# Side-chain replacements in a nanobody against a DUF306 protein

The target is a DUF306 domain-containing protein from Trypanosomatidae.

Target sequence: MEMKSLIGKYRVLSVNGRPAPAGVTVEFKPGENSGTIQMHAKVANFMNGQLKLGNRKLSGTLVSTMMLGSDDLMNIENALSQGFMDGMAYTVHDGGKLTLKSNTHTIKLVPA

Starting nanobody, numbered sequentially along the chain: EVQLVESGGGLVQPGGSLTLSCAASGFTFSIYDMAWYRQAPGKKRELVAGVNKEGKTSYMDSVKGRFTISRDNAKNSVYLQMNSLRAEDTAVYYCAAQVMLDKFYFLEYWGQGTLVTVSS

In silico complex, binder last:
């Protein structure tokens, strides 16, 4: 049910309160299987993953391209990859804003 | 069938040099991005160096100036020249190939790995 509220493109505003560099984005579309969502992110790398949706969490393994970027960008990639691997709680707010929360990171996103 | 076969690993003393090779087959090599990763015992696999299909290279900070990645599309091969080797460079080194087919889909292939040991 909540999948429709997640679908779309987002700009990453911050990770743990630290402002994200311009141009960092996350996009969700329906996955190929029931209960899944497909994710694409642009950070230093392009990152993709099919995520399972359940109990207000998104979880799955990400695959990324093979580029090295700034420390800020690499930290965001680690937050995304580790967070989804462990299970990322999500909260959809008014105006389509999105908060993703893992054990170690809070990521704030807005519609792009 | 896709194959990536690494070679050139071995035992070397600190300060020494080694050249790793990766021979590729079973795909159109010239349209793939190529990279070397390494994994030391108890550590996560890490990207060491990459060379995209246009020949642009990138390196992790700790190997810049010491390692050089190159590709030879005529030989379907990618190389890693490692100079001024240090004990912390000890790891299994893996060749990887990747092509992005669209925003949501990559093809990715990996070799079996070749061991580099840097020790006295």
């Amino acid at each position: 049910m909540e999948m429709k509220s997640l679908i779309g493109k987002y700009r990453v505003l911050s990770v743990n309160g630290r402002p994200a560099p311009a141009g960092v984005t996350v996009e969700f579309k329906p996955g190929e299987n029931s209960g899944t969502i497909q994710m694409h992110a642009k950070v230093a790398n392009f990152m993709n993953g099919q995520l399972k949706l359940g109990n207000r969490k998104l979880s799955g393994t990400l695959v990324s391209t093979m580029m090295l970027g700034s420390d800020d960008l690499m930290n965001i990639e680690n937050a995304l990859s580790q967070g989804f691997m462990d299970g990322m709680a999500y909260t959809v707010h008014d105006g389509g804003k999105l908060t993703l929360k893992s054990n170690t990171h809070t990521i704030k996103l807005v519609p792009a | 069938e896709v194959q990536l076969v690494e070679s050139g690993g071995g035992l070397v003393q600190p300060g020494g040099s080694l050249t790793l090779s990766c021979a590729a087959s079973g795909f159109t090599f010239s349209i793939y991005d190529m990279a070397w990763y390494r994994q030391a015992p108890g550590k996560k696999r890490e990207l060491v160096a990459g060379v995209n299909k246009e020949g642009k290279t990138s390196y992790m900070d700790s190997v810049k100036g010491r390692f050089t990645i190159s590709r030879d599309n005529a030989k379907n091969s990618v190389y890693l020249q490692m100079n001024s080797l240090r004990a912390e460079d000890t790891a299994v080194y893996y060749c990887a190939a990747q092509v992005m087919l669209d925003k949501f889909y990559f093809l990715e292939y990996w070799g079996q790995g070749t061991l580099v040991t840097v020790s006295s």

All structures and binding outcomes here are predictions, with no experimental measurements behind them.

1. E108M exchanges an acidic side chain in the nanobody's CDR3 for a flexible, nonpolar one. The starting design, which is the first template, cannot be placed reliably on the target, so the contacts of E108 are unknown. The candidate is predicted to perform like the template. Its placement is also uncertain, which suggests that removing this charge is not enough to establish an interface. E108 stays.

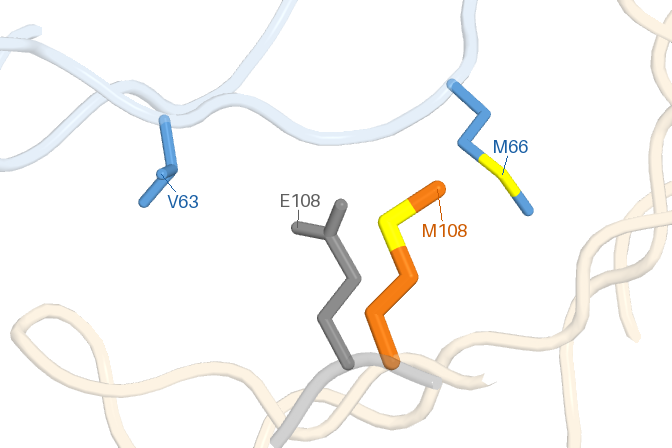
E108M near target V63 and M66, with the old side chain in gray, the new one in orange and target residues in blue. Dashes in these pictures mark polar contacts in a single prediction; some don't hold up in repeat predictions, and the text doesn't count them.

2. M34L puts a branched hydrophobic residue in CDR1, in place of a methionine with no assignable contacts. After this replacement, the binder is expected to show parity in affinity with the template. L34 only grazes target M66, and so conservative a change at the margin of the site probably adds little. It is not carried forward.

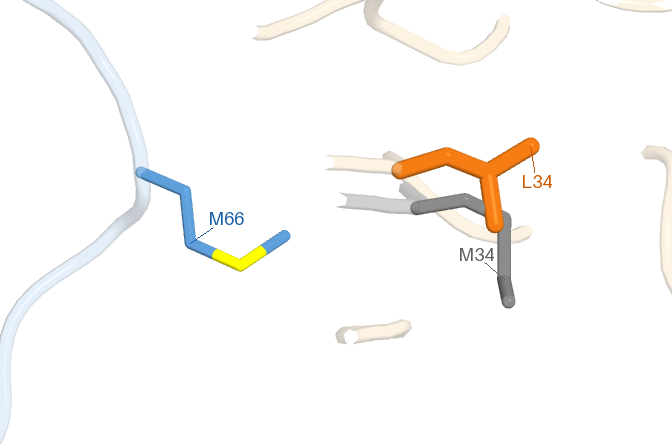
M34L beside target M66.

3. D33P replaces the neighbouring CDR1 aspartate, whose partners are likewise unknown. When it is introduced into the template, predicted binding declines. No dependable binding geometry emerges, so contacts cannot explain the result. Proline restricts the backbone and lacks an amide hydrogen, either of which might disturb the loop. D33 stays.

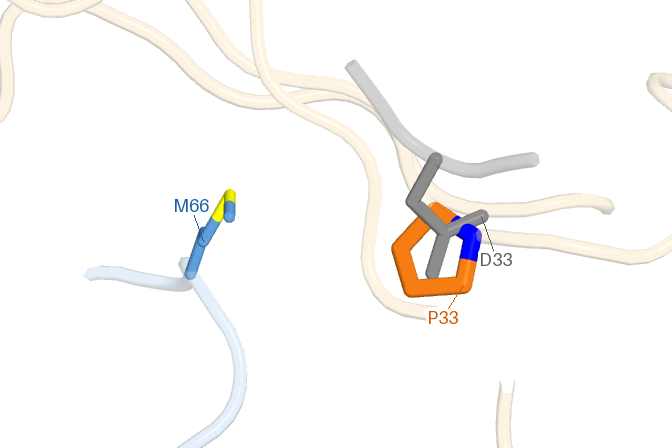
D33P shown with target M66.

4. F106M exchanges a rigid aromatic ring in CDR3, also without assignable contacts, for a flexible thioether chain. Relative to the template, the candidate is predicted to bind better. The nanobody now takes a defined position, with M106 lying against target N48, V63, S64 and T65. Methionine can probably bend to follow this partly polar surface where a flat ring cannot. This candidate becomes the template.

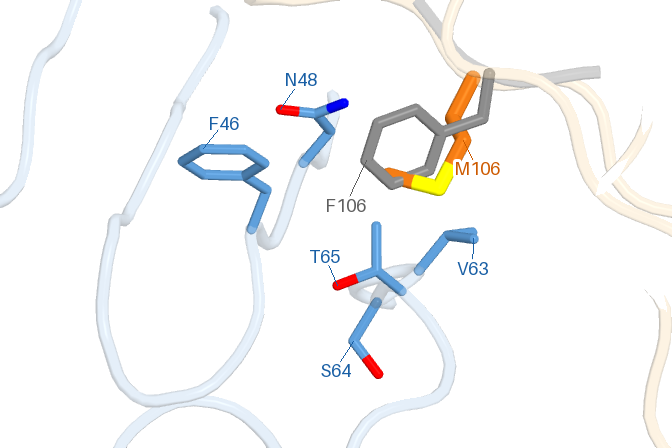
F106M among target F46, N48, V63, S64 and T65.

5. Y59R places a positive charge in CDR2, where the tyrosine makes only glancing contact with target L68. The modelled interaction between the target and this variant suffers. R59 is just as marginal against L68, while binder M106 loses its contact with target N48. A leucine offers arginine no charge partner, and the cost may arise from a small shift in the way CDR3 sits. The template keeps Y59.

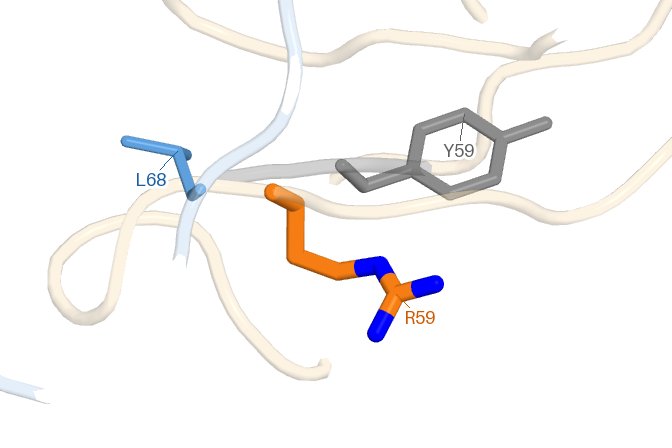
Y59R beside target L68.

6. A35K substitutes a long, charged side chain for a CDR1 alanine that rests on target M66. On assessment, the candidate is predicted to perform about as well as the template. The nanobody sits differently, with K35 donating a hydrogen bond to the backbone of target M66 and lying against L68. The lysine seems to be accommodated by trading one arrangement for another of similar worth, so a new hydrogen bond need not mean a net gain. A35 is retained.

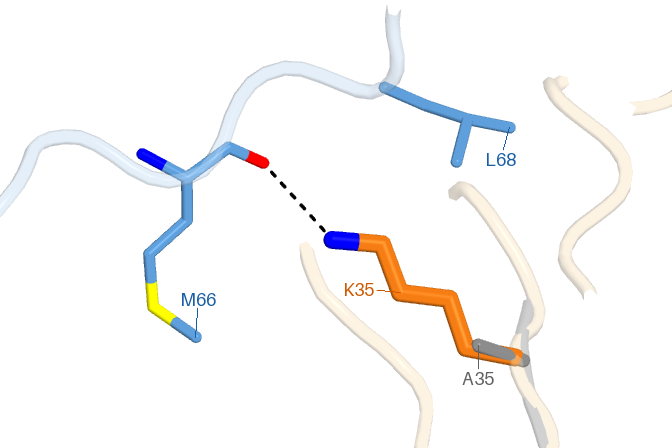
A35K with target M66 and L68, the old binder superimposed on the new pose.

7. K103S shortens a CDR3 lysine that forms a salt bridge with target E27, lies against target H40 and hydrogen-bonds to that histidine through its own backbone. After the replacement, the binder is expected to show a large loss in affinity relative to the template. It can no longer be placed reliably. Serine has neither the charge to pair with E27 nor the length to cover H40, which suggests that the lysine side chain anchors the loop. K103 stays.

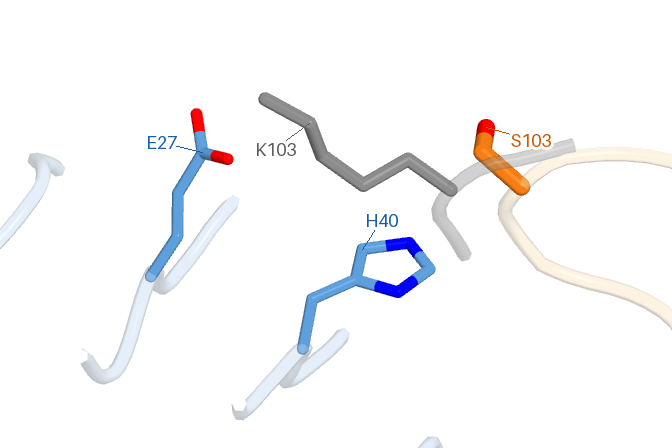
K103S with target E27 and H40.

8. Q98N removes one methylene from a CDR3 glutamine that hydrogen-bonds to the backbone of target S64 and contacts target M66. When it is introduced into the template, computed binding improves. N98 preserves both interactions. Elsewhere, binder L47 now meets target M67, and binder S58 touches target L68 and hydrogen-bonds to its backbone. The shorter amide may let this face of the nanobody settle closer to the target loop. Q98N joins F106M in the template.

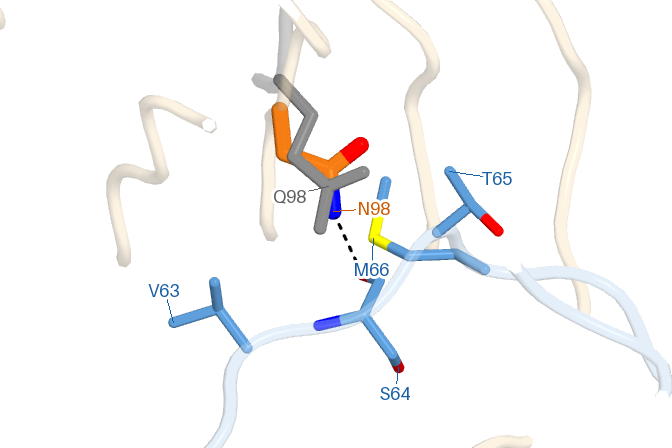
Q98N alongside target V63, S64, T65 and M66.

9. F104T puts a small, branched, polar residue in CDR3, where the phenylalanine spreads over target E27, K29, Q38, M39 and H40. Relative to the template, the candidate is predicted to bind far worse, and it has no well-defined position on the target. These strand residues are mostly polar, but their carbon chains and the histidine ring offer a broad surface for an aromatic group. Threonine is probably too small to cover it, and the replacement is dropped.

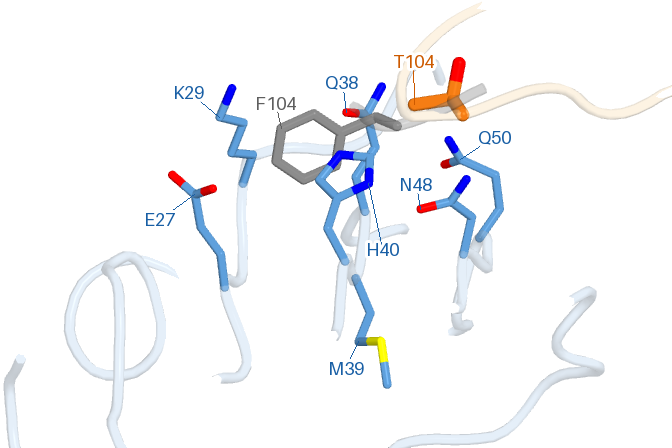
F104T with target residues including E27, K29, Q38, M39 and H40.

10. M100F introduces a ring at a CDR3 methionine that leans on target F46. The predicted interaction with the target suffers severely, and no trustworthy geometry remains from which to read contacts. Pairing two aromatic rings can be favorable, but only if there is room to orient them. The space beside F46 may require a slimmer, more pliable chain. M100 stays.

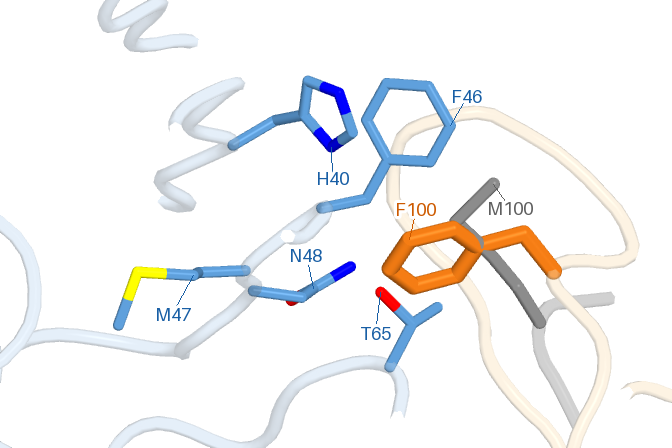
M100F amid target H40, F46, M47, N48 and T65.

11. E108Q converts the CDR3 glutamate, which in this template rests against target V63, into a neutral amide of similar size. The candidate is predicted to outperform the template. Q108 keeps the V63 contact and adds a hydrogen bond to the backbone of target S64. The backbone of binder F104 also gains a hydrogen bond to target N48, although binder S58 loses its hold on target L68. A likely explanation is that glutamine can donate a hydrogen bond to a backbone carbonyl, which neither charged glutamate nor methionine can do. E108Q is carried forward.

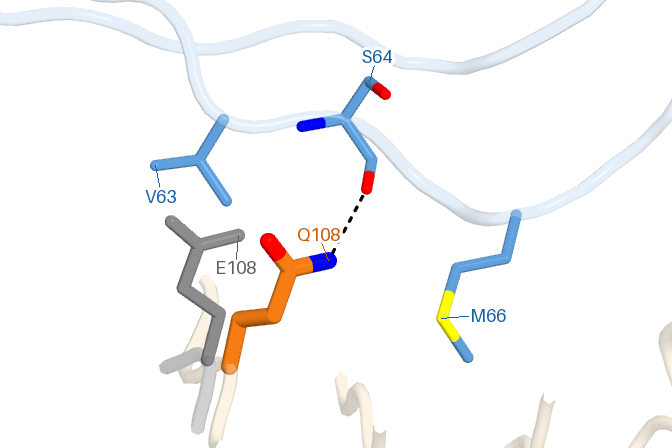
E108Q near target V63, S64 and M66.

12. K103N places a short, neutral amide in CDR3. The lysine it replaces pairs with target E27, lies against H40 and uses its backbone to hydrogen-bond to target H40 and N48. After the replacement, the binder is expected to show a large loss in affinity relative to the template. N103 keeps the backbone bonds and the H40 contact, but the salt bridge is gone. Binder N98 trades its bond to target S64 for contact with T65, and binder M100 reaches H40. Binder F104 loses its backbone bond to N48, and binder M106 parts from target F46. Together with the serine result, this points to the charge pair as a support for the whole loop. K103 is retained.

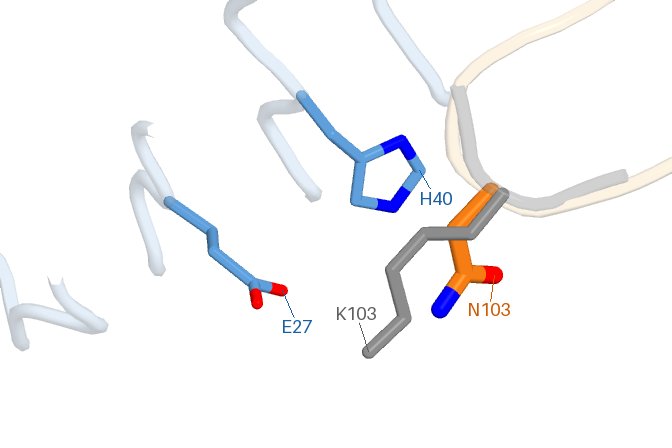
K103N with target E27 and H40.

13. Q108G removes the CDR3 side chain that touches target V63 and hydrogen-bonds to the backbone of S64. When it is introduced into the template, predicted binding declines steeply, and the nanobody's position becomes uncertain. Glycine can supply neither side-chain interaction, and its backbone freedom may also loosen the end of the loop. The template keeps Q108.

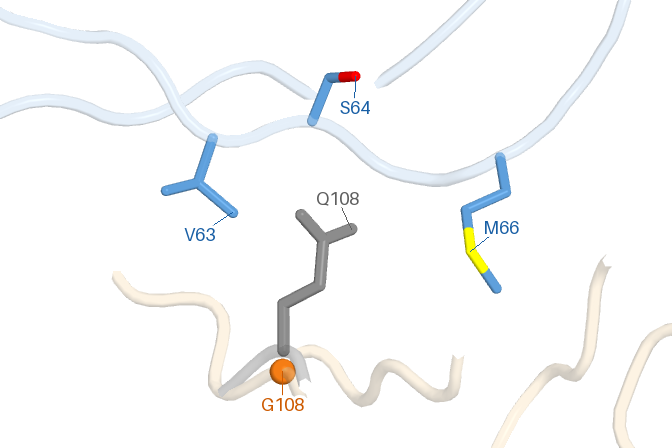
Q108G with target V63, S64 and M66, the variant superimposed on the template's pose.

14. F104Y adds a hydroxyl to the CDR3 ring that covers target E27, K29, Q38, M39 and H40, at a position whose backbone bonds to target Q38 and N48. Relative to the template, the candidate is predicted to bind worse. Y104 hydrogen-bonds to E27 and preserves the other ring contacts, but its backbone bond to N48 disappears, as does the contact between binder M106 and target F46. Satisfying the hydroxyl may pull the loop away from its preferred seat. The replacement is not kept.

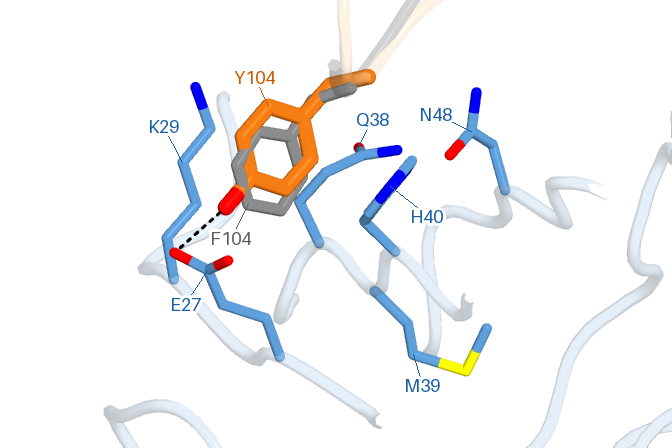
F104Y among target E27, K29, Q38, M39, H40 and N48.

15. N98Q restores the original CDR3 glutamine, now in the presence of Q108. The asparagine it replaces bonds to the backbone of target S64 and contacts M66. The computed interaction between the target and this variant suffers. Q98 lies against target T65 and M66, but neither it nor binder Q108 bonds to S64. The backbone bond from binder F104 to target N48 is also lost, along with the contact of binder M106 with target F46. The longer amide may crowd the region around S64, consistent with the earlier preference for asparagine. N98 stays.

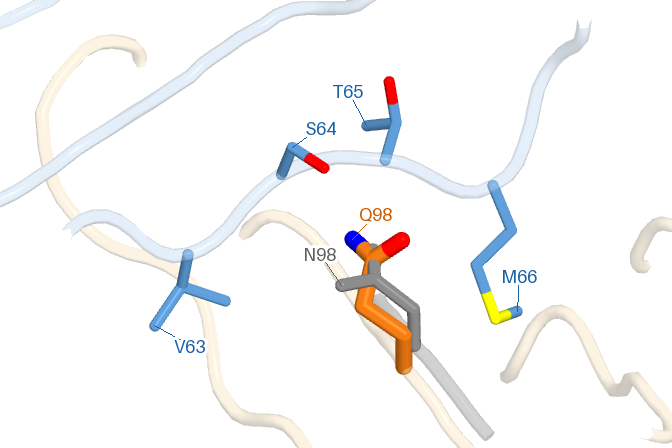
N98Q alongside target V63, S64, T65 and M66.

16. F104W substitutes an indole for the CDR3 phenyl ring that lies across target E27, K29, Q38, M39 and H40. On assessment, the candidate is predicted to outperform the template. W104 keeps all these contacts, extends to target F28 and preserves the backbone bonds to target Q38 and N48. Binder M100 also gains contact with target T65. The larger ring probably covers more of the strand surface without displacing the loop as tyrosine appears to. F104W is adopted.

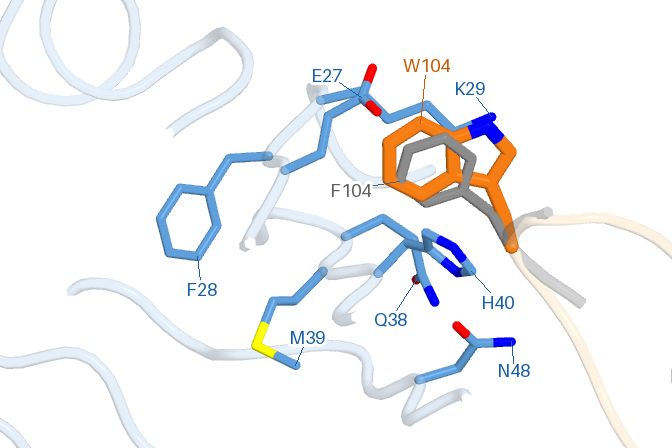
F104W among target E27, F28, K29, Q38, M39, H40 and N48.

The best design overall is Q98N+F104W+F106M+E108Q. It has a confidently modelled interface and is predicted to bind far better than the starting nanobody.

Final sequence: EVQLVESGGGLVQPGGSLTLSCAASGFTFSIYDMAWYRQAPGKKRELVAGVNKEGKTSYMDSVKGRFTISRDNAKNSVYLQMNSLRAEDTAVYYCAANVMLDKWYMLQYWGQGTLVTVSS

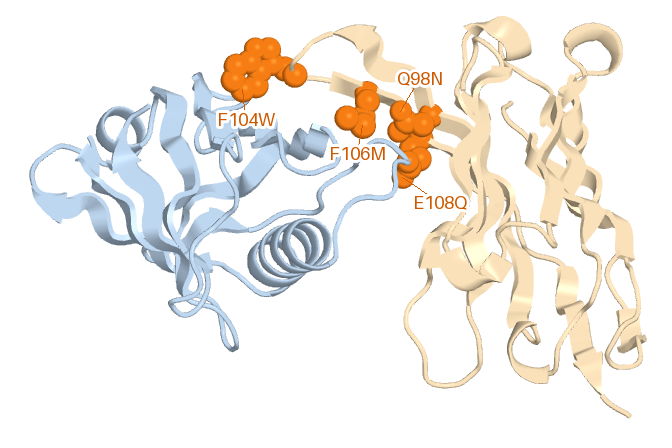
The whole final complex, with the target in pale blue, the binder in pale orange and the side chains of Q98N+F104W+F106M+E108Q as orange spheres.

The predictions favor a binder whose CDR3 spans the target's strands and its V63 to L68 loop. On the strands, they favor a long, positive side chain at binder position 103 to pair with target E27, and a broad aromatic at 104, where tryptophan surpasses phenylalanine. Flexible methionines at binder positions 100 and 106 suit the surface around target F46 and T65. Neutral amides, a short one at 98 and a longer one at 108, bond to the backbone of target S64. Around this core, binder A35, Y37 and L47 gather on target M66, binder Y105 rests on target Q38, and the framework's K44 hydrogen-bonds to target N78. Of these supporting positions, only 35 has been varied.

The predictions disfavor short, neutral residues at binder position 103, threonine or tyrosine at 104, phenylalanine at 100 or 106, glutamine at 98, glycine at 108, proline at 33 and arginine at 59. An added hydrogen bond or a larger side chain appears to help only when the rest of CDR3 stays seated.